Substitutions in a minibinder directed at an ABM domain-containing protein

The target was an ABM domain-containing protein from Cyanobacteriota.

Target sequence: MVIEFLKFKVTPELREKFIQKDAEIWTTALSGYPGFLSKEVWIEPNVPTEVVMIIRWATREQWKSIPTEQLDKIDAKFAQQMGKTYELIQSSEYQVRKFPQS

Starting sequence of the 75-residue minibinder: SAEALAERMIAETRALVEEIGRAASDDEAMQLYQQAMRIVIRGEELFGEEFSRRMAESKARLKEYRDALRDFASR

Predicted complex (target, then binder):
């Protein structure tokens, strides 16, 4: 299992819109691909300008098999809705070494 | 005007494609690629097939960069 960690800087008044549009556009689109397991969106209570996304993929191969053309279309649709109100400030990959037990 | 907007989008995309070739890192190259593709996709939505034909050279170069960048981030 692989974790995709994303952190965004957002306009704080638009943070909830950012989260809503992410669910409508990105999460909806990614949930249709093989290997997508889950997505969580995290905020720090005292940091209204940041949003964290935790995406779980079954394998790195399945995650990286998504056609770039499709990712570009999803990105353009999301960017059109949100404009210049957000910025990706961190993108990291984690590999799970100890899985949760029953 | 509509033609003036299309001309600016074509010129901006061409400039971004040249900047990708001069990027200092893979992260910078990927961000420039994404900026260019947002313009291409938007212009095709606004202006259709004629815009796509005018963008053919830039799109071909963008495809080459996409293929060369091994780890495009998904989101």
């Amino acid at each position: 299992m692989v974790i995709e960690f994303l952190k965004f800087k957002v306009t704080p008044e638009l943070r909830e819109k950012f989260i809503q549009k992410d669910a409508e556009i990105w999460t909806t689109a990614l949930s249709g691909y093989p290997g997508f397991l889950s997505k969580e969106v995290w905020i720090e209570p005292n940091v209204p300008t940041e949003v964290v996304m935790i995406i779980r993929w079954a394998t790195r191969e399945q995650w990286k098999s998504i056609p770039t053309e499709q990712l570009d279309k999803i990105d353009a649709k999301f960017a059109q809705q949100m404009g210049k109100t957000y910025e990706l400030i961190q993108s990291s990959e984690y590999q799970v070494r100890k899985f949760p037990q029953s | 005007s509509a033609e003036a907007l299309a001309e600016r989008m074509i010129a901006e995309t061409r400039a971004l494609v040249e900047e990708i070739g001069r990027a200092a890192s893979d992260d910078e190259a990927m961000q420039l690629y994404q900026q260019a593709m947002r313009i291409v996709i938007r212009g095709e939505e606004l202006f259709g097939e004629e815009f796509s034909r005018r963008m053919a050279e830039s799109k071909a170069r963008l495809k080459e960069y996409r293929d060369a960048l091994r780890d495009f981030a998904s989101r």

All structures and binding outcomes described here were predicted by computer, and none was measured.

1. The first mutant, I41->R/R75->L, was expected to be a far weaker binder than the starting sequence. I41, in the binder's second helix, had rested against D72, K73 and A76 on a target helix, while R75, at the end of the binder's C-terminal loop, had lain against target L6 and W26. The mutant could not be placed reliably on the target, so its contacts were unknown. Since separate parts of the interface changed together, neither substitution could be blamed alone.

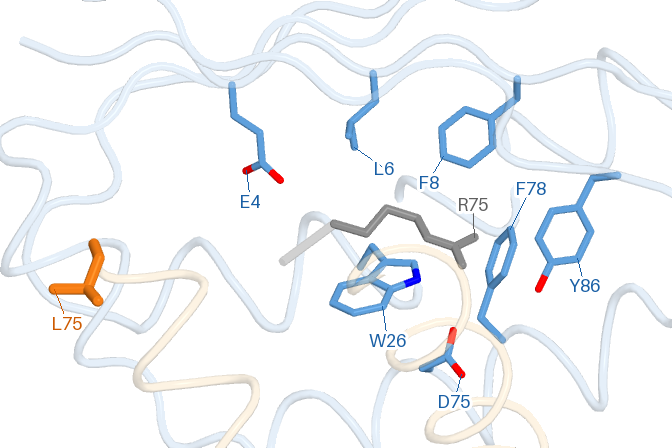
R75->L, with the mutant laid onto the parent's pose near target L6, F8 and W26, showing the old side chain in gray, the new one in orange and target residues in blue. Here and below, any dashes link polar atoms that lie close in one sampled model; the discussion ignores those that don't recur across predictions.

2. With R42->K, predicted affinity fell steeply. The arginine, in the binder's second helix, had leaned on target Q80, whereas the lysine mutant had no dependable binding position. Lysine keeps the positive charge but lacks the broad, flat guanidinium group, so charge alone was apparently insufficient here. The modest contact with Q80 did not explain the size of the loss.

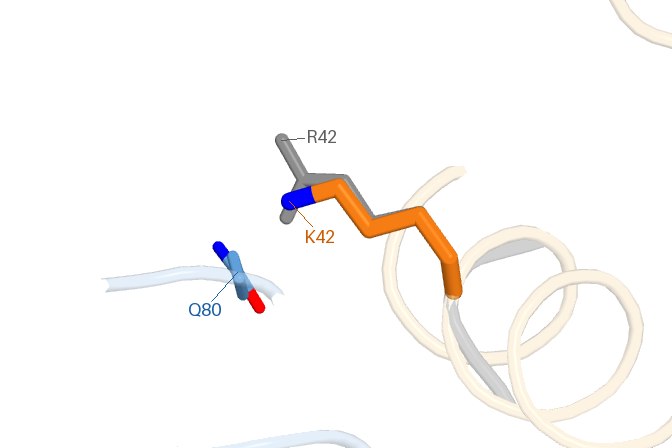
R42->K beside target Q80, with the mutant laid onto the parent's pose.

3. Computed binding went up with A73->P, in the binder's C-terminal loop. Alanine had made no persistent contact, while proline brushed target E4, L6, L71 and S91. These contacts were light, and part of the benefit may have come from the proline ring, which restricts the backbone and can reduce the cost of settling a flexible tail onto a surface. This mutant became the parent sequence.

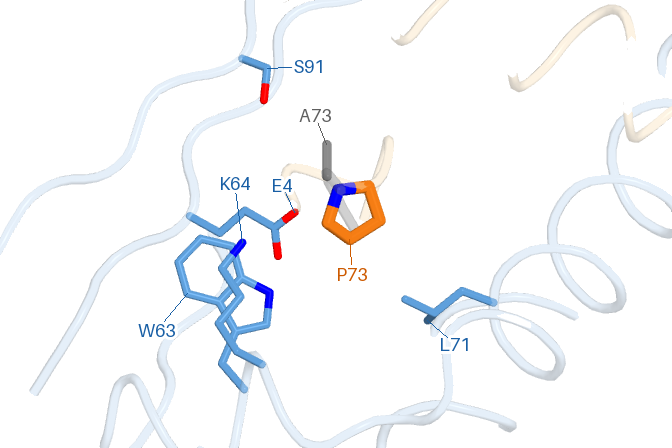
A73->P among target E4, W63, K64, L71 and S91.

4. The I41->G mutant was far inferior to the new parent sequence by the score. Glycine removed the whole side chain that had covered target D72, K73 and A76, and no trustworthy complex was predicted. Lost nonpolar contact was a likely cause, although glycine also tends to destabilize a helix.

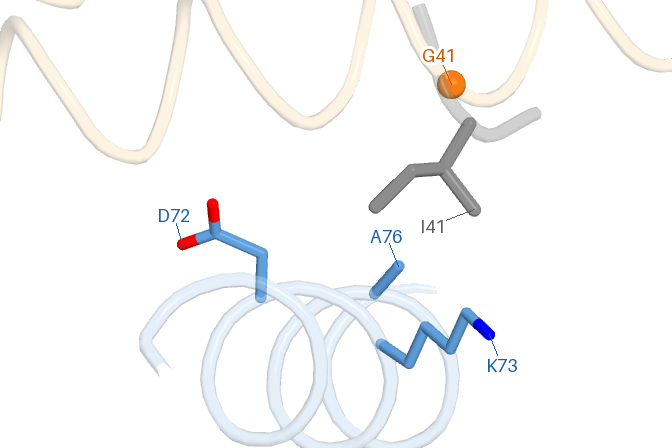
I41->G opposite target D72, K73 and A76.

5. Shortening the same binder residue by I41->V also sent predicted affinity sharply down. Valine is nonpolar and branched like isoleucine, with just one carbon fewer, yet the fit against target D72, K73 and A76 gave way to an uncertain placement. The site therefore seemed to depend on the reach and shape of isoleucine as well as its hydrophobicity.

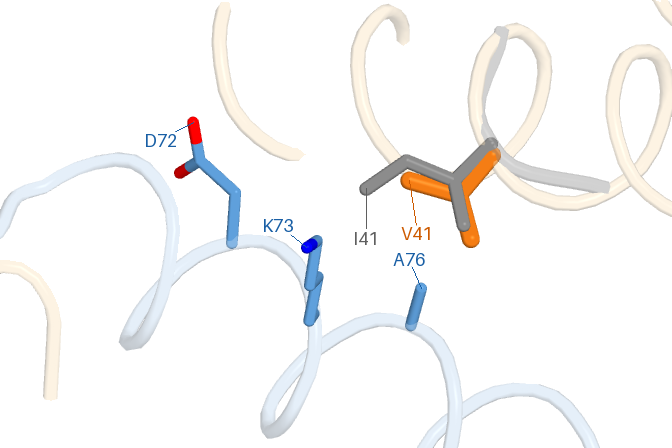
I41->V near target D72, K73 and A76, with the mutant superimposed on the parent's pose.

6. I41->N was expected to give a much weaker binder. Asparagine is fairly close to isoleucine in size but ends in a polar amide, and again the binding position was unresolved. Although target D72 and K73 are charged, their side chains have hydrocarbon stems. Together with the methyl group of target A76, these probably offered a small nonpolar patch that suited isoleucine.

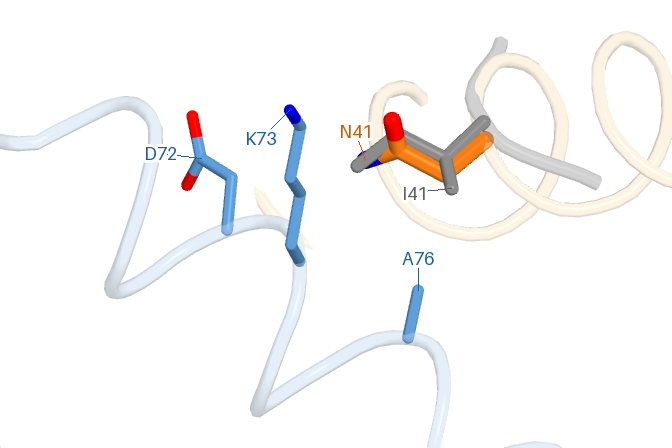
I41->N alongside target D72, K73 and A76.

7. The double substitution R42->H/R66->S left computed binding about level. Binder H42 kept the contact with target Q80 and added a hydrogen bond to it. In the binder's third helix, S66 only grazed target T68, against which arginine had rested. Elsewhere, binder F72 came to lie on T68, and binder R75 formed a salt bridge with target D75. Gains and losses may have cancelled, or both substitutions may have mattered little. Neither was carried forward.

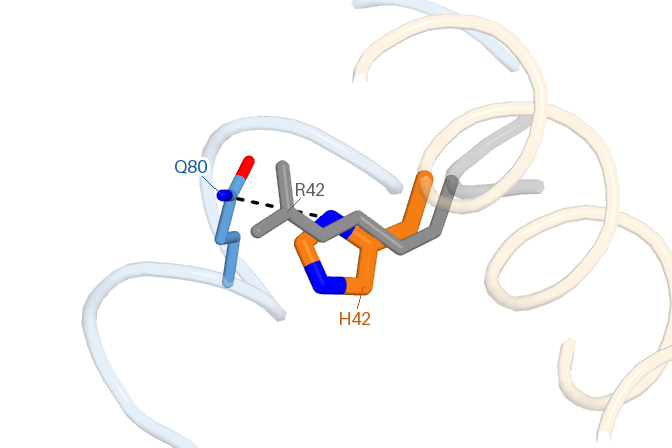
R42->H next to target Q80.

8. Predicted affinity rose greatly with D27->L/R42->L. Binder D27, near the start of the second helix, had had no lasting partner, but leucine there settled against L88 and I89 on a target strand. Binder L42, meanwhile, made only glancing contact with target Q80. Exchanging a carboxylate for a hydrocarbon side chain beside nonpolar target residues was the more plausible source of the gain, though this mutant alone could not separate the two substitutions. Both joined P73 in the parent sequence.

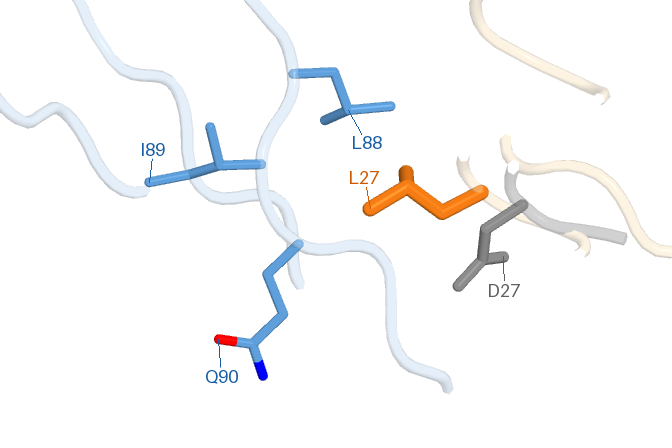
D27->L beside target L88, I89 and Q90.

9. R38->A, in the binder's second helix, brought computed binding down a long way. Arginine had formed a salt bridge with target D75 and extended along A79. Alanine touched target A76 instead, and new contacts of binder Q31 with target L88 and binder Q34 with target D75 did not make up the difference. The result suggested that the charge and length of R38 were important.

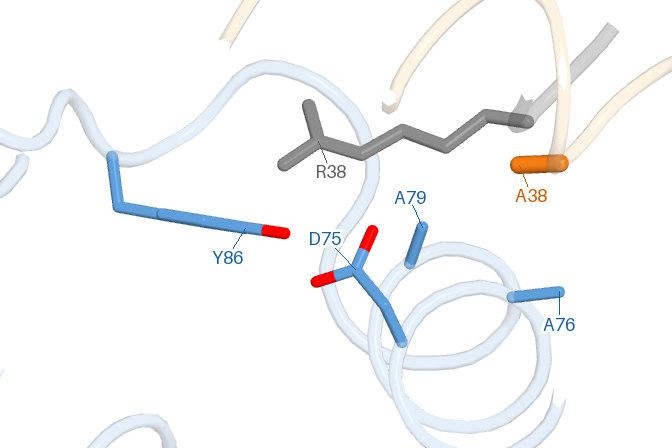
R38->A with target D75, A76, A79 and Y86.

10. By the score, R70->E was on a par with the parent sequence. This binder loop residue had been in faint contact with target K64, and as glutamate it skimmed both R60 and K64. A negative charge might have suited those basic neighbours, but no salt bridge appeared, and the side chain was perhaps too loosely engaged for its charge to count. The parent sequence kept R70.

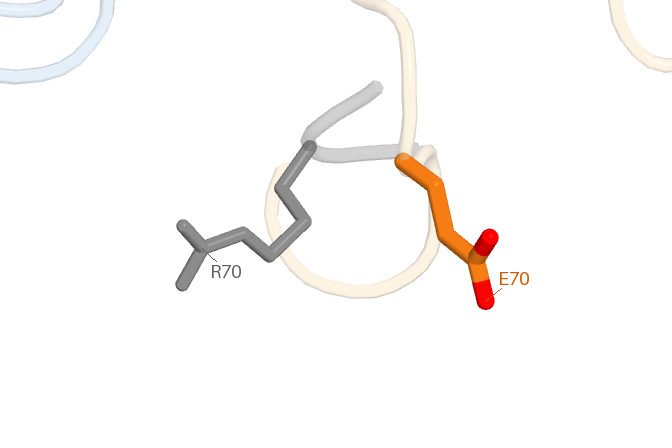
R70->E, with the parent binder laid onto the mutant's pose and no target residue near enough to be drawn.

11. A far weaker binder was predicted for R38->W. Tryptophan spread over target D75, A76 and A79 and made a hydrogen bond to D75, but the salt bridge was gone. As neither a small side chain nor a large aromatic one had replaced arginine, the ion pair with target D75 appeared to be worth more than additional surface contact.

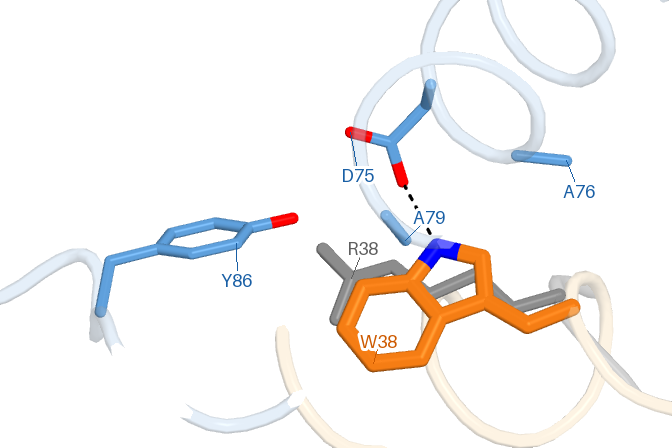
R38->W facing target D75, A76, A79 and Y86.

12. For M37->H/R66->F, predicted affinity fell heavily. Binder M37, in the second helix, had lain against target D72, and binder R66 against target T68. The mutant's position was too uncertain for new contacts to be assigned. Position 66 had accepted serine in mutant 7, which cast some suspicion on the loss of the flexible, nonpolar methionine. Phenylalanine is much bulkier than serine, however, and either substitution could have been responsible.

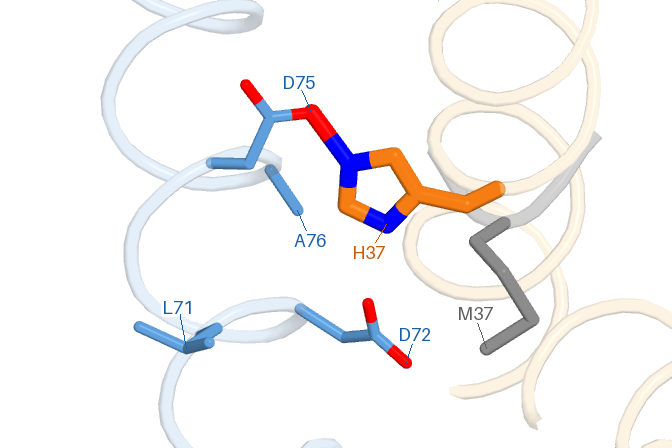
M37->H near target L71, D72, D75 and A76.

13. The reversion L42->R was superior by the score. Like leucine, arginine only brushed target Q80, so the local contacts did not explain the gain. The differences lay in the distant binder loop, where D71 gained a backbone hydrogen bond with target R60, F72 met target S91, and P73 settled against target W63. Arginine may have altered how the binder sat as a whole. The result also pointed to D27->L as the source of the improvement in mutant 8. The parent sequence now carried L27 and P73, with R42 restored.

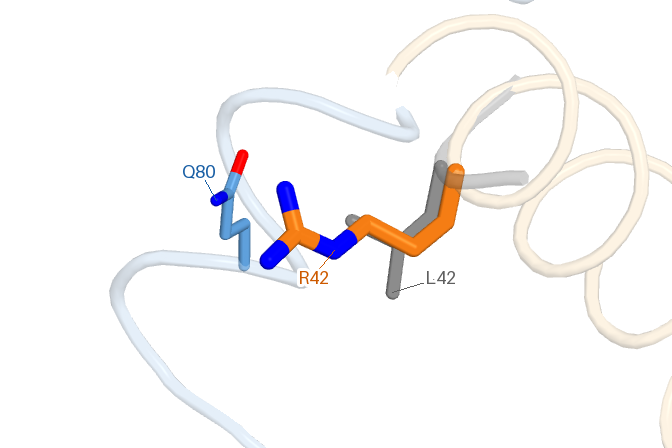
L42->R adjacent to target Q80.

14. Computed binding went down with Q34->R, in the binder's second helix. Glutamine had scarcely reached target D75, whereas arginine lay against it and formed salt bridges with both D72 and D75. In the binder loop, S74 gained hydrogen bonding to target E4 and R75 met target M53, but the contacts of D71 with target R60, F72 with S91 and P73 with W63 were lost. Attractive local ion pairs thus seemed to have come at the price of a less favorable loop arrangement.

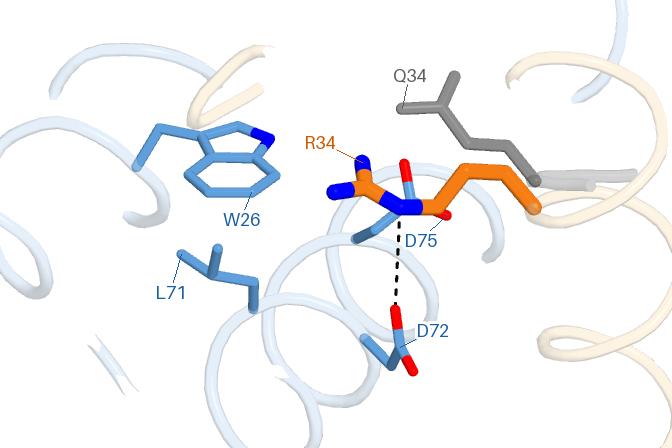
Q34->R among target W26, L71, D72 and D75.

15. The R38->N/R75->V mutant was expected to bind far more weakly. Binder N38 touched target A76 and lacked the salt bridge with D75. In the parent, binder R75 had lain across target L6, W26 and I55, with a salt bridge to D22 and a backbone hydrogen bond to E4, albeit close to the like charge of K39. Valine instead nestled among target L6, F8, W26 and M53 and made a backbone hydrogen bond with K39. Binder E45 gained a hydrogen bond to target Q80, but the loop contacts acquired in mutant 13 disappeared. Given the earlier results at position 38, losing that arginine could have sufficed, so the effect of valine remained uncertain.

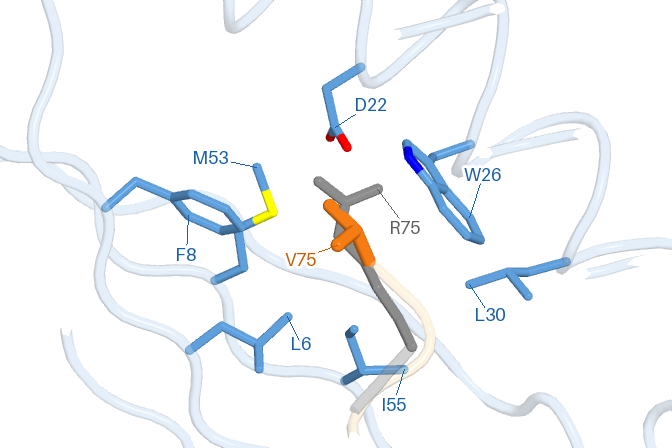
R75->V surrounded by target L6, F8, D22, W26, M53 and I55.

16. L27->M caused a large fall in predicted affinity. Methionine kept the contact with target L88 but left I89 for Q90 and S91. The binder loop changed too: the contacts acquired in mutant 13 were lost, D71 approached the like charge of target E93, and S74 formed hydrogen bonds with target E4 and W63. Hydrophobicity alone was evidently not enough at position 27. The compact, branched leucine probably fitted target L88 and I89 in a way that helped to position the rest of the binder.

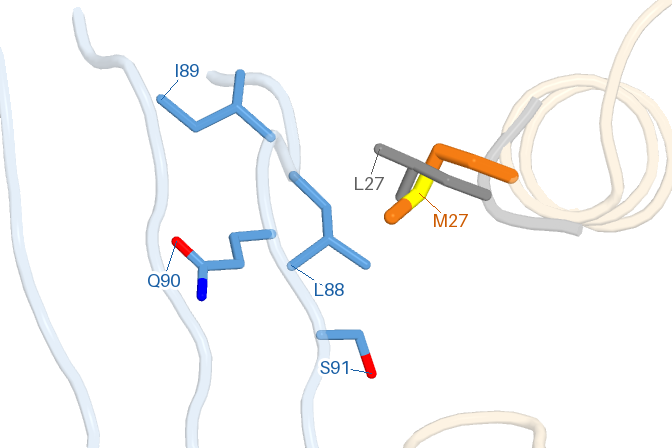
L27->M along target L88, I89, Q90 and S91.

17. S52->T, in the binder's third helix, was inferior to the parent sequence by the score. Neither serine nor threonine made sustained contact with the target. Binder Q34 moved against target D75, and binder D71 lost its backbone hydrogen bond with target R60. Threonine branches close to the backbone and might have disturbed the helix, but no direct contact accounted for the result.

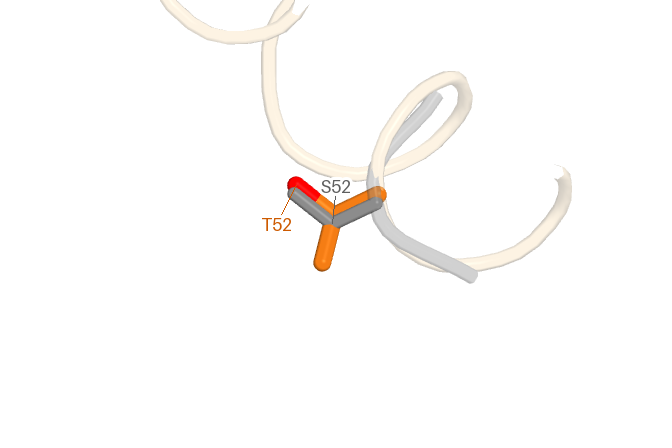
S52->T, with no target residue close enough to be shown.

18. Predicted affinity fell with R70->S. In this parent sequence, binder R70 shared a backbone hydrogen bond with target K64, which serine touched only lightly. Farther along the loop, binder P73 lost contact with target E93, and binder R75 lost its salt bridge with target D22 while also escaping the like charge of K39. Glutamate had been tolerated here in an earlier parent, so the decline more likely reflected a change in how the loop lay than a need for positive charge.

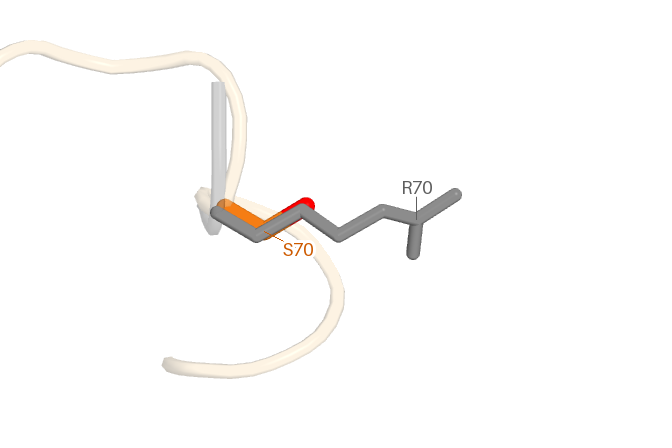
R70->S, shown without target residues because none lies near enough.

19. The R75->Y mutant was expected to be a weaker binder. Tyrosine fitted among target L6, F8, W26, M53 and F78, with a hydrogen bond to D75 and a backbone hydrogen bond to K39, but gave up arginine's links to D22 and E4. Binder S74 gained contacts with target E4 and L30, binder D71 drew near the like charge of target E93, and the loop contacts acquired in mutant 13 were again lost. An aromatic ring suited this largely nonpolar site, yet apparently did not repay the lost salt bridge and the rearranged loop.

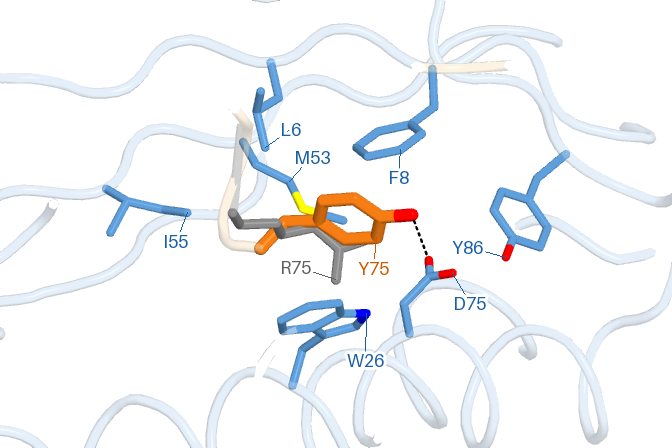
R75->Y among target L6, F8, W26, M53, I55 and D75.

The best design overall was mutant 13, which differed from the starting sequence by D27->L/A73->P. Its predicted affinity was far higher than that of the start, and its interface was modelled with confidence.

Final sequence: SAEALAERMIAETRALVEEIGRAASDLEAMQLYQQAMRIVIRGEELFGEEFSRRMAESKARLKEYRDALRDFPSR

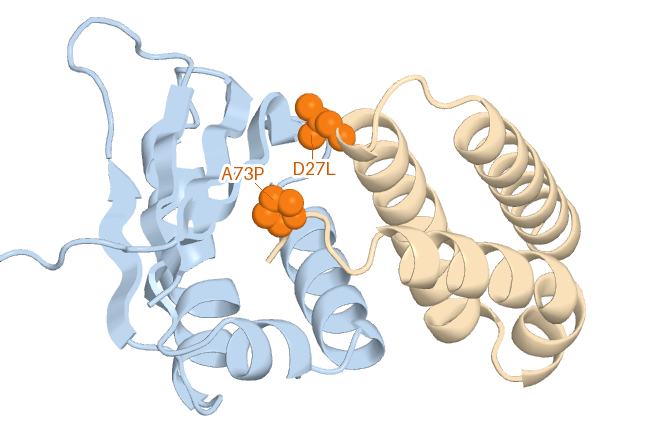
The whole final complex, with the target in pale blue, the binder in pale orange and the side chains introduced by D27->L/A73->P as orange spheres.

The predictions favored a binder whose second helix engaged both a strand and a helix of the target. At the strand, they preferred leucine at binder position 27, lying against target L88 and I89, to either aspartate or methionine, while binder Q31 hydrogen-bonded to the backbone of L88. At the target helix, they called for arginine at binder position 38 to pair with D75, and for isoleucine at position 41 to cover D72 and A76. Binder Y33 and M37 also gathered around target D72, though neither was varied alone. Arginine was preferred to lysine or leucine at binder position 42, despite its slight contact with target Q80.

The binder's C-terminal loop carried most of the remaining interface. Here the predictions favored proline at position 73, against target W63 and the strand from S91 to E93, with binder residues 70 to 72 held by backbone hydrogen bonds to target R60 and K64. At binder position 75 they favored arginine, which combined contact with target L6, W26 and I55 with a salt bridge to D22.

By these predictions, the substitutions to avoid were a smaller or polar side chain at binder position 41, an uncharged one at 38, and even conservative exchanges at 27, 41 and 42. Extra local contacts, such as those of arginine at 34 or tyrosine at 75, accompanied lower computed binding when the loop also shifted against target R60, W63 and S91. The favored side chains were those that suited their own site and also preserved the fit of that loop.